Interviewer: The target is a (2Fe-2S)-binding protein from Pontibacterium: MTTSSPETAVNKAPIDKAVCICKKVRTNEFMAKITEHKAFTVDEARDVTGANTGCGACYETVEMLVAKAKAQSIA

The starting antibody Fv, numbered sequentially along each chain, is: VH: EVQLQQSGAELVKPGASVKLSCTASGFTFRDSFIHWVKQRPEQGLEWIGRIDPADGKTKYDPKFQGKATITADTSSNAAYLQLSSLTSEDTAVYFCARITERRSYWGQGTLVTVSS VL: DIVLTQSPASLAVSLGQRATISCRASESVDDGDDVLMHWYQQKPGQPPKLLIYRASFLSSGIPTRFSGSGSRTDFTLTINPVEADDVATYYCQQLADSSDAFGGGTKLEIK

A model of the two together, with the target as the first chain:
């Protein structure tokens, strides 16, 4: 028996922000993919997610999230 | 420190081609796009195009399709702009730039003068 | 592709007064997230200098008298108070997956 309750329209979840406005890669998906593939450089993360391949603007966000995922993987 | 060093001024004849260079330092070259921007004397900025150095993929403003060719060489950390079939309308300063969501670094510009 | 229209093309403002420069996008640049609209200052013989990134964030080393605001299609650069060093041309820039664009520029002069 599952104890999970579904969310309702009255209870809005936080928006899962895009990593890159130019590519529609959401933060939760991005973090999951780079963690699963152990893609802990900007170049590797770009290869597995597609982030930072459109207009190239989101370098700093990708760099920060990659560093965060790498630090979490060591812990 | 991030630096984009551009090649020197060019004086060329109509109908010729020219290739400008932009050498990067202070960042991982293949991780950031390089943009090229034209500015005619006392005129505004015109975006020419950009290149992803990681895979060589480019995008151009339609105005520059067939005029401009952008390339990159990750072994030399350099991006290039080739301009073909030069006319007086191509006389301008050409900038390379690394532009991200939070930062903008520009080269010093290269003057190209097309003169008969 | 997005076209950016700046207004006015030129602007004369007294020292100590407020200057307001507009940039209008032909389509909304807001996709429910951050906006990739930058503002630049350019003086003769120099490359452009980044003032404001993502519509409203002040770039490092830029005085707080510069500010940016706006969303969707209408964006504004404000200089308050205007100082003599602000004589320059100002450009908006939008980044997108399809292409980038620059506004036509606004020349600021002291009257």
């Amino acid at each position: 028996m599952t104890t999970s309750s579904p969310e309702t329209a009255v209870n809005k979840a936080p928006i899962d922000k895009a990593v890159c406005i130019c590519k529609k890669v959401r933060t939760n998906e991005f973090m999951a993919k780079i963690t699963e593939h152990k893609a802990f450089t900007v170049d590797e993360a770009r290869d597995v997610t597609g982030a930072n391949t459109g207009c190239g603007a989101c370098y700093e966000t990708v760099e920060m999230l990659v560093a965060k995922a790498k630090a979490q993987s060591i812990a | 420190e991030v630096q984009l060093q551009q090649s020197g001024a060019e004086l060329v004849k109509p109908g010729a081609s020219v290739k400008l260079s932009c050498t990067a330092s202070g960042f991982t070259f293949r991780d950031s796009f390089i943009h090229w921007v034209k500015q005619r004397p006392e005129q505004g900025l015109e975006w020419i195009g950009r290149i992803d150095p990681a895979d060589g993929k480019t995008k151009y403003d339609p105005k520059f399709q067939g005029k401009a060719t952008i390339t990159a060489d990750t072994s030399s950390n350099a991006a290039y702009l080739q301009l073909s079939s030069l006319t007086s309308e191509d006389t301008a300063v050409y900038f390379c730039a690394r532009i991200t969501e939070r930062r903008s670094y520009w080269g010093q510009g290269t003057l190209v003068t097309v003169s008969s | 592709d997005i076209v950016l229209t700046q207004s006015p093309a030129s602007l004369a403002v007294s020292l100590g007064q407020r200057a307001t420069i507009s940039c209008r996008a032909s389509e909304s640049v807001d996709d429910g997230d951050d906006v990739l609209m930058h503002w630049y200052q350019q003086k003769p013989g120099q490359p452009p200098k980044l003032l404001i990134y993502r519509a409203s964030f002040l770039s490092s080393g830029i005085p707080t008298r510069f500010s940016g605001s706006g969303s969707r299609t209408d964006f504004t650069l404000t200089i308050n108070p205007v100082e003599a060093d602000d004589v320059a041309t100002y450009y908006c820039q939008q980044l997108a997956d399809s292409s980038d664009a620059f506004g036509g520029g606004t020349k600021l002069e002291i009257k």

All structures and binding effects discussed here are computed predictions rather than measurements.

What does heavy-chain p.Glu101Ile do?

Designer: Predicted binding is greatly reduced. Glu101, in CDR-H3, lies against target Ala57 and Cys58 and hydrogen-bonds to Ala57 and Thr61. Isoleucine's side chain cannot hydrogen-bond, which may matter, but the model finds no reliable pose to inspect. Glu101 stays.

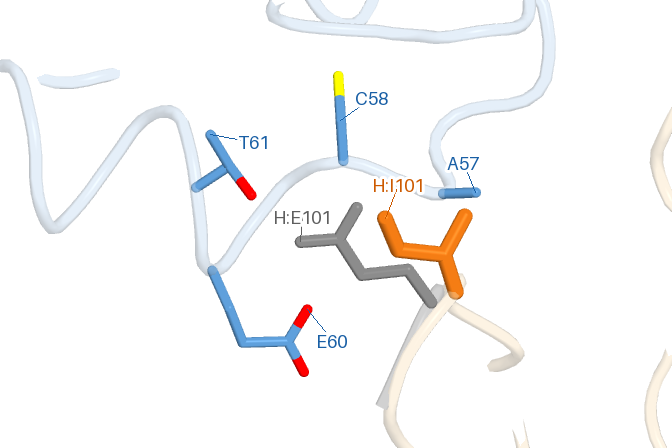
Heavy-chain p.Glu101Ile overlaid on the parent pose near target Ala57, Cys58, Glu60 and Thr61, with the old side chain gray, the new orange and the target blue. Dashes in these pictures mark polar contacts in a single prediction; a bond that most other predictions lack is treated as absent in the text.

Interviewer: And light-chain p.Val35Thr?

Designer: Predicted binding is essentially unchanged. Val35, in CDR-L1, only grazes target Ile21, and threonine makes no lasting contact, so little seems at stake. The parent sequence stands.

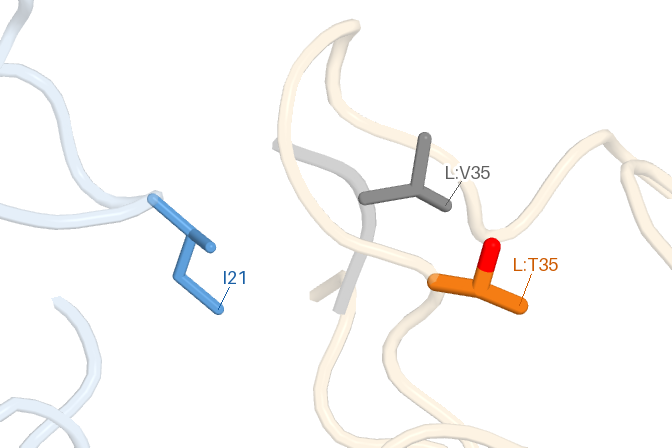
Light-chain p.Val35Thr beside target Ile21.

Interviewer: What about heavy-chain p.Asp31Asn?

Designer: It is predicted to bind better. Asp31, in CDR-H1, sits close to target Asp43, and the neutral amide probably relieves that repulsion. Asn31 keeps the contacts with target Val42, Asn52 and Tyr59 and adds a hydrogen bond to Glu63. This becomes the parent sequence.

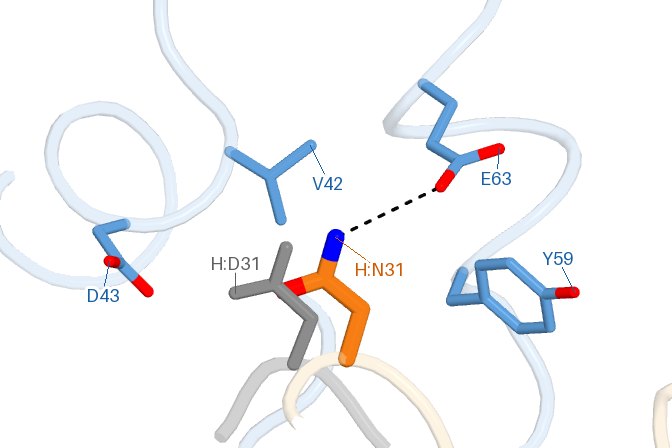
Heavy-chain p.Asp31Asn with target Val42, Asp43, Tyr59 and Glu63.

Interviewer: And heavy-chain p.Asn31Tyr at the same spot?

Designer: It scores about level with the parent sequence. Tyrosine reaches target Arg46 and hydrogen-bonds to Asp43, but the bond to Glu63 goes, as does that between heavy-chain Thr100 and target Glu60. These changes may cancel. Asn31 remains.

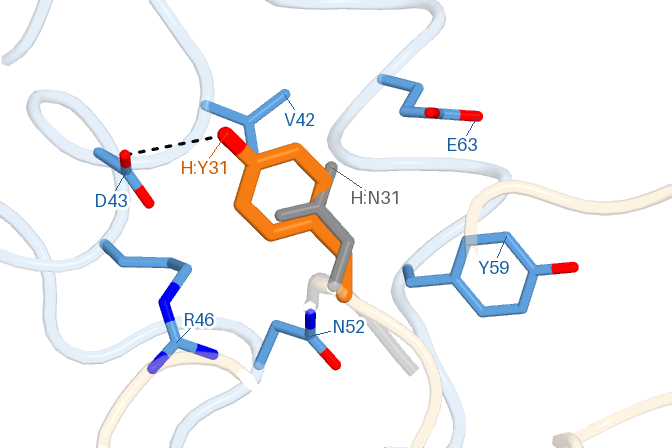
Heavy-chain p.Asn31Tyr among target Val42, Asp43, Arg46, Tyr59 and Glu63.

Interviewer: How does heavy-chain p.Ala54Gln and p.Glu101Ile fare with light-chain p.Leu36Ile and p.Ala96Leu?

Designer: The candidate is a predicted loss and is dropped. Gln54 gains a hydrogen bond to target Arg46, and the light-chain contacts hardly change. Ile101 loses glutamate's contacts with target Ile21 and Cys58. Its earlier result makes it a suspect, though the edits cannot be separated here.

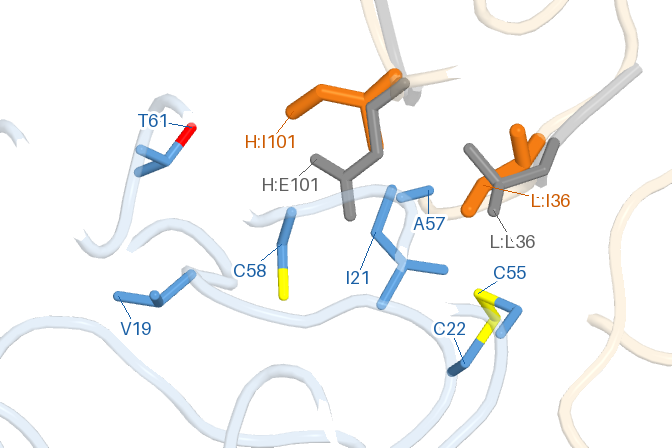
Heavy-chain p.Glu101Ile and light-chain p.Leu36Ile near target Ile21, Ala57, Cys58 and Thr61.

Interviewer: What does heavy-chain p.Ala54Lys do?

Designer: Predicted binding is improved. Alanine, in CDR-H2, scarcely reaches target Arg46, whereas lysine forms salt bridges with Asp43 and Asp47 and hydrogen-bonds to the Asp43 backbone. Pairing with this acidic helix apparently outweighs the nearby positive charge of Arg46. Heavy-chain Asn31 also shifts its hydrogen bonds to target Asp43 and Arg46. Lys54 joins the parent sequence.

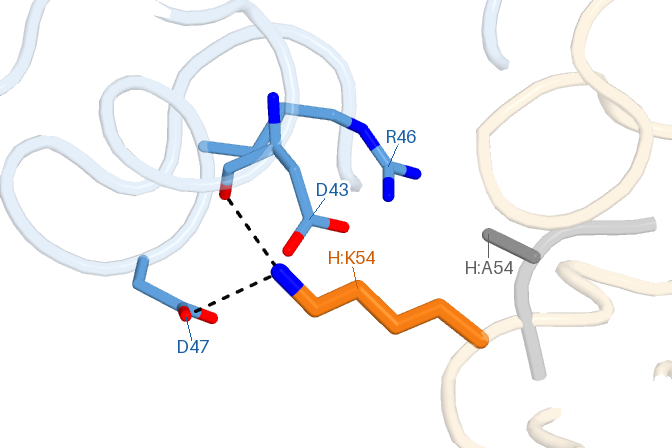
Heavy-chain p.Ala54Lys with target Asp43, Arg46 and Asp47.

Interviewer: And heavy-chain p.Arg102Glu with light-chain p.Val29Glu, p.Asp30Ala and p.Ala96Ser?

Designer: This candidate scores below the parent sequence and is set aside. Arg102 rests against target Glu60, while glutamate loses that contact, plausibly through repulsion. Light-chain positions 29 and 30 also lose their faint touch on target Ile21, and position 96 stays marginal. No single edit can be blamed.

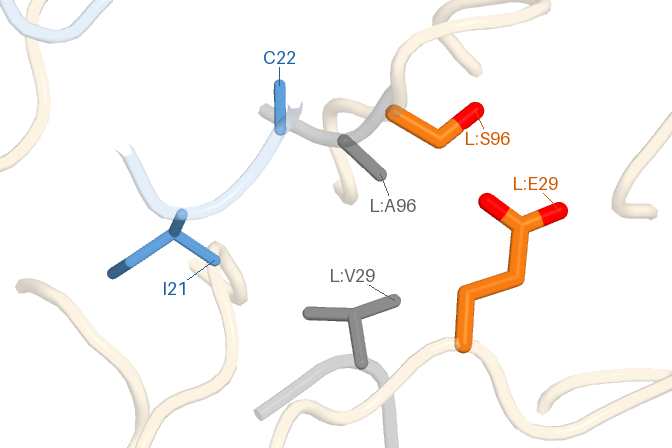
Light-chain p.Ala96Ser and p.Val29Glu near target Ile21 and Cys22.

Interviewer: What of light-chain p.Asp34Tyr, p.Val35Ser, p.Ala96Ser and p.Asp97Ile?

Designer: Together they give a predicted gain. Tyr34 lies against target Ile21, which aspartate only brushed. Ile97, in CDR-L3, keeps the contact with target Cys22 and adds Gly54. The serines make little or no contact. Replacing charges with larger, more hydrophobic groups may suit these loops, but the credit is shared, and all four edits enter the parent sequence.

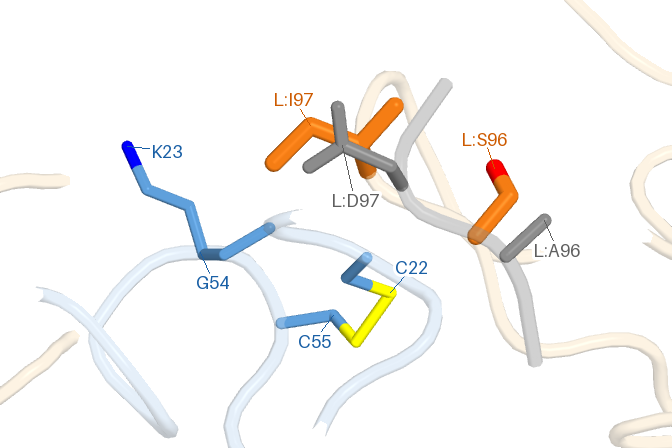
Light-chain p.Asp97Ile and p.Ala96Ser near target Cys22, Lys23, Gly54 and Cys55.

Interviewer: Then light-chain p.Ser96Pro?

Designer: It is predicted to be harmful. Proline sits more closely against target Ile21, Cys22 and Cys55, but light-chain Asp33 loses its salt bridge to target Arg26, and light-chain Tyr34 leaves target Ile21. The rigid ring may unsettle the neighboring loop. Ser96 stays.

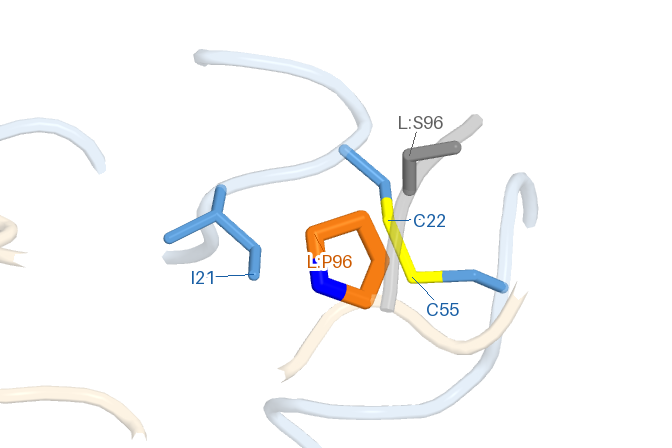
Light-chain p.Ser96Pro with target Ile21, Cys22 and Cys55.

Interviewer: How about heavy-chain p.Asn31His, p.Arg98Phe and p.Arg102Tyr with light-chain p.Leu36Val?

Designer: Predicted binding is reduced, so none is kept. His31 retains a hydrogen bond to target Asp43 but loses Arg46. Both His31 and Phe98 meet target Tyr59, Tyr102 still touches Glu60, and Val36 trades Ala57 for Ile21. These mixed changes point to no clear cause.

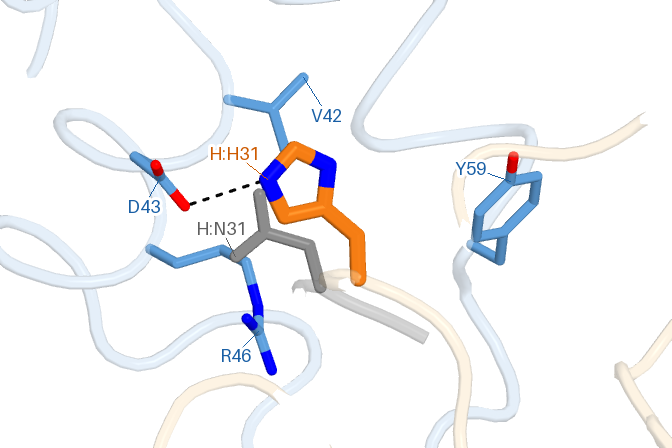
Heavy-chain p.Asn31His with target Val42, Asp43, Arg46 and Tyr59.

Interviewer: And heavy-chain p.Asn31Gln alone?

Designer: It is predicted to bind far worse. Glutamine gives up the hydrogen bonds to target Asp43 and Arg46 and bonds to Tyr59 instead. Since tyrosine was tolerated in an earlier parent sequence, placement of the polar group probably matters more than size. Asn31 is retained.

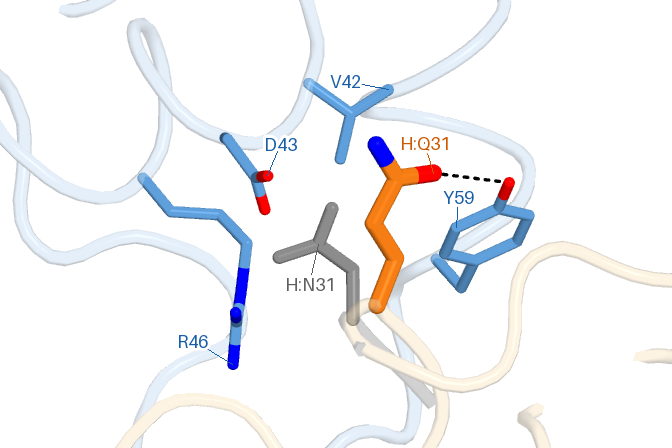
Heavy-chain p.Asn31Gln with target Val42, Asp43, Arg46 and Tyr59.

Interviewer: What does heavy-chain p.Arg103His do?

Designer: The edit is predicted to be harmless, with no real gain. Arginine only skims target Glu60, whereas histidine hydrogen-bonds to it, perhaps merely offsetting the lost charge attraction. Arg103 stays.

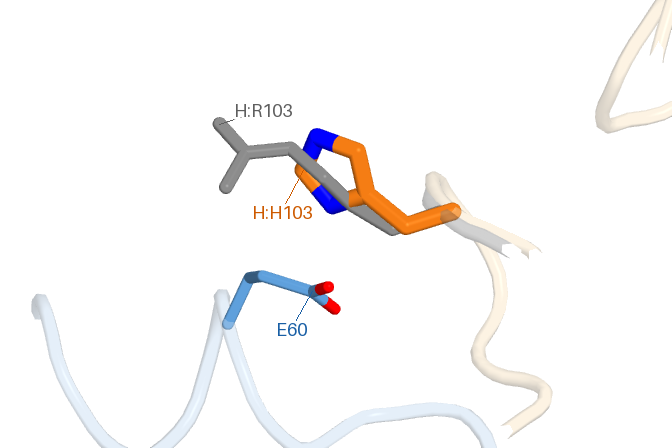
Heavy-chain p.Arg103His beside target Glu60.

Interviewer: And heavy-chain p.Lys57Asn?

Designer: Predicted binding is about the same. Neither side chain at this CDR-H2 position holds a contact with the target, which probably explains it. The parent sequence keeps Lys57.

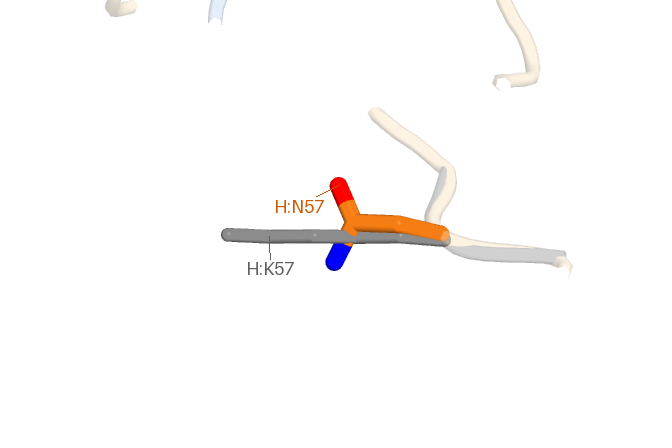
Heavy-chain p.Lys57Asn, with no target residue close enough to draw.

Interviewer: What happens with heavy-chain p.Lys54Ala plus light-chain p.Val29Phe, p.Tyr34Asp and p.Ile97Asp?

Designer: The result is a large predicted loss, and it is discarded. Ala54 forfeits the salt bridges to target Asp43 and Asp47. Asp97 bridges to target Lys23 but leaves Cys22 and Gly54, Asp34 still meets Ile21, and Phe29 finds no partner. Losing Lys54 likely contributes, given its earlier effect alone.

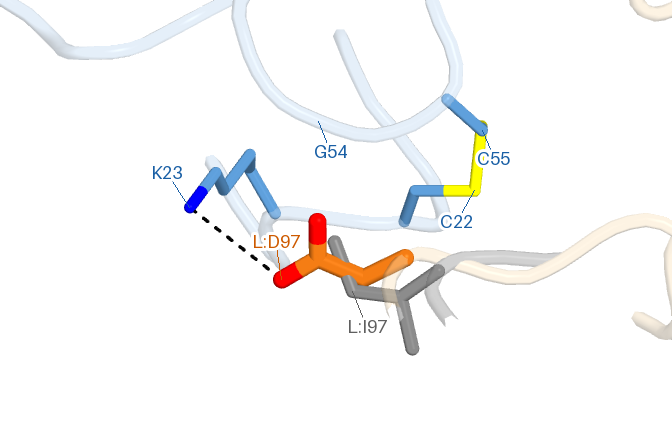
Light-chain p.Ile97Asp near target Cys22, Lys23, Gly54 and Cys55.

Interviewer: And heavy-chain p.Ser32Gln, p.Arg98Tyr and p.Glu101Lys with light-chain p.Ser96Thr?

Designer: It scores far below the parent sequence, which stands. Lys101 keeps hydrogen bonds to target Ala57 and Thr61 but loses the close fit against Ala57 and Cys58. Gln32 gains contact with target Tyr59, while Tyr98 and Thr96 hold none. Position 101 is again a plausible, unisolated cause.

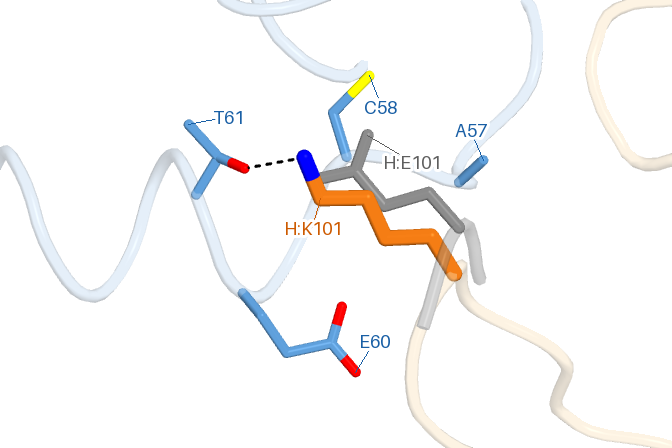
Heavy-chain p.Glu101Lys with target Ala57, Cys58, Glu60 and Thr61.

Interviewer: What about heavy-chain p.Asn31Tyr and p.Arg50Tyr with light-chain p.Leu36Gly and p.Leu95Ile?

Designer: Predicted binding is sharply reduced, and the edits are dropped. Tyr31 lacks asparagine's hydrogen bonds to target Asp43 and Arg46, and Gly36 has no side chain to meet Ala57. Tyr50 preserves arginine's contacts with target Gly54 and Cys55, and Ile95 stays peripheral. The losses may add up.

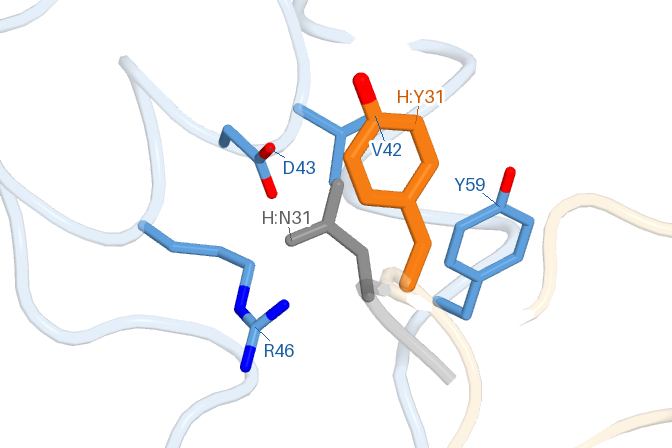
Heavy-chain p.Asn31Tyr with target Val42, Asp43, Arg46 and Tyr59.

Interviewer: And heavy-chain p.Phe33Val?

Designer: It is predicted to bind worse. The CDR-H1 phenylalanine spans the target loop from Thr53 to Gly56, while valine reaches only Cys55 and Gly56. The broad ring seems to cover this backbone-rich surface better, so Phe33 stays.

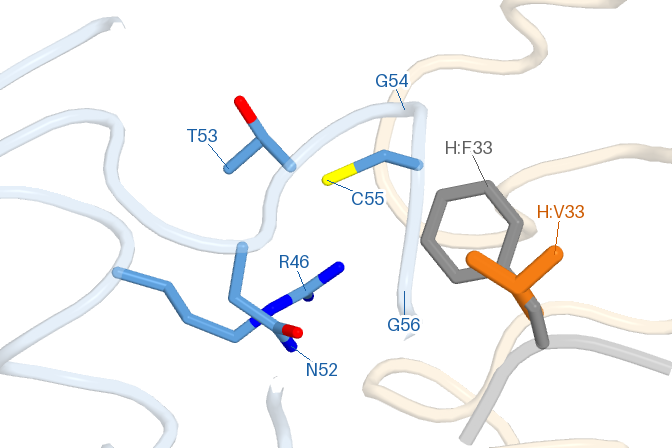
Heavy-chain p.Phe33Val beside target Thr53, Gly54, Cys55 and Gly56.

Interviewer: Which candidate is best overall?

Designer: The one carrying heavy-chain p.Asp31Asn and p.Ala54Lys with light-chain p.Asp34Tyr, p.Val35Ser, p.Ala96Ser and p.Asp97Ile. It is predicted to bind far better than the start, with a confidently modelled interface.

Its sequence is: VH: EVQLQQSGAELVKPGASVKLSCTASGFTFRNSFIHWVKQRPEQGLEWIGRIDPKDGKTKYDPKFQGKATITADTSSNAAYLQLSSLTSEDTAVYFCARITERRSYWGQGTLVTVSS VL: DIVLTQSPASLAVSLGQRATISCRASESVDDGDYSLMHWYQQKPGQPPKLLIYRASFLSSGIPTRFSGSGSRTDFTLTINPVEADDVATYYCQQLSISSDAFGGGTKLEIK

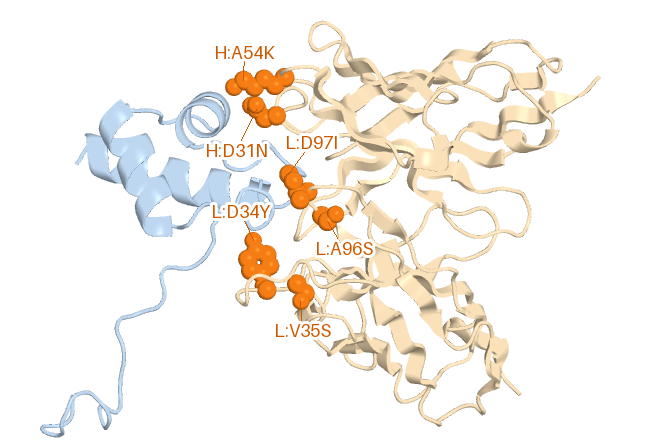
The final complex, with the target pale blue, the binder pale orange and side chains that differ from the start as orange spheres.

Interviewer: What does this target want from a binder?

Designer: The predictions favor matching the charges on the target's Asp43, Arg46 and Asp47 helix, using heavy-chain Arg30 and Lys54 against the acids, Asp52 against the arginine, and a neutral hydrogen-bonding Asn31. Over target residues 53 to 56 they favor the ring of heavy-chain Phe33, with Arg50 bonding to the backbone. Heavy-chain Glu101 fits against target Ala57, Cys58 and Thr61, while heavy-chain Thr100 and Arg102 meet target Glu60.

On the light chain, the favored combination sets hydrophobic Tyr34, Leu36 and Ile97 against target Ile21, Ala57 and Cys22 respectively, and keeps Asp33 paired with target Arg26.

The predictions argue against aspartate or glutamine at heavy-chain 31, valine at heavy-chain 33, isoleucine at heavy-chain 101 and proline at light-chain 96. An extra local contact is not enough, especially when established ones are lost elsewhere.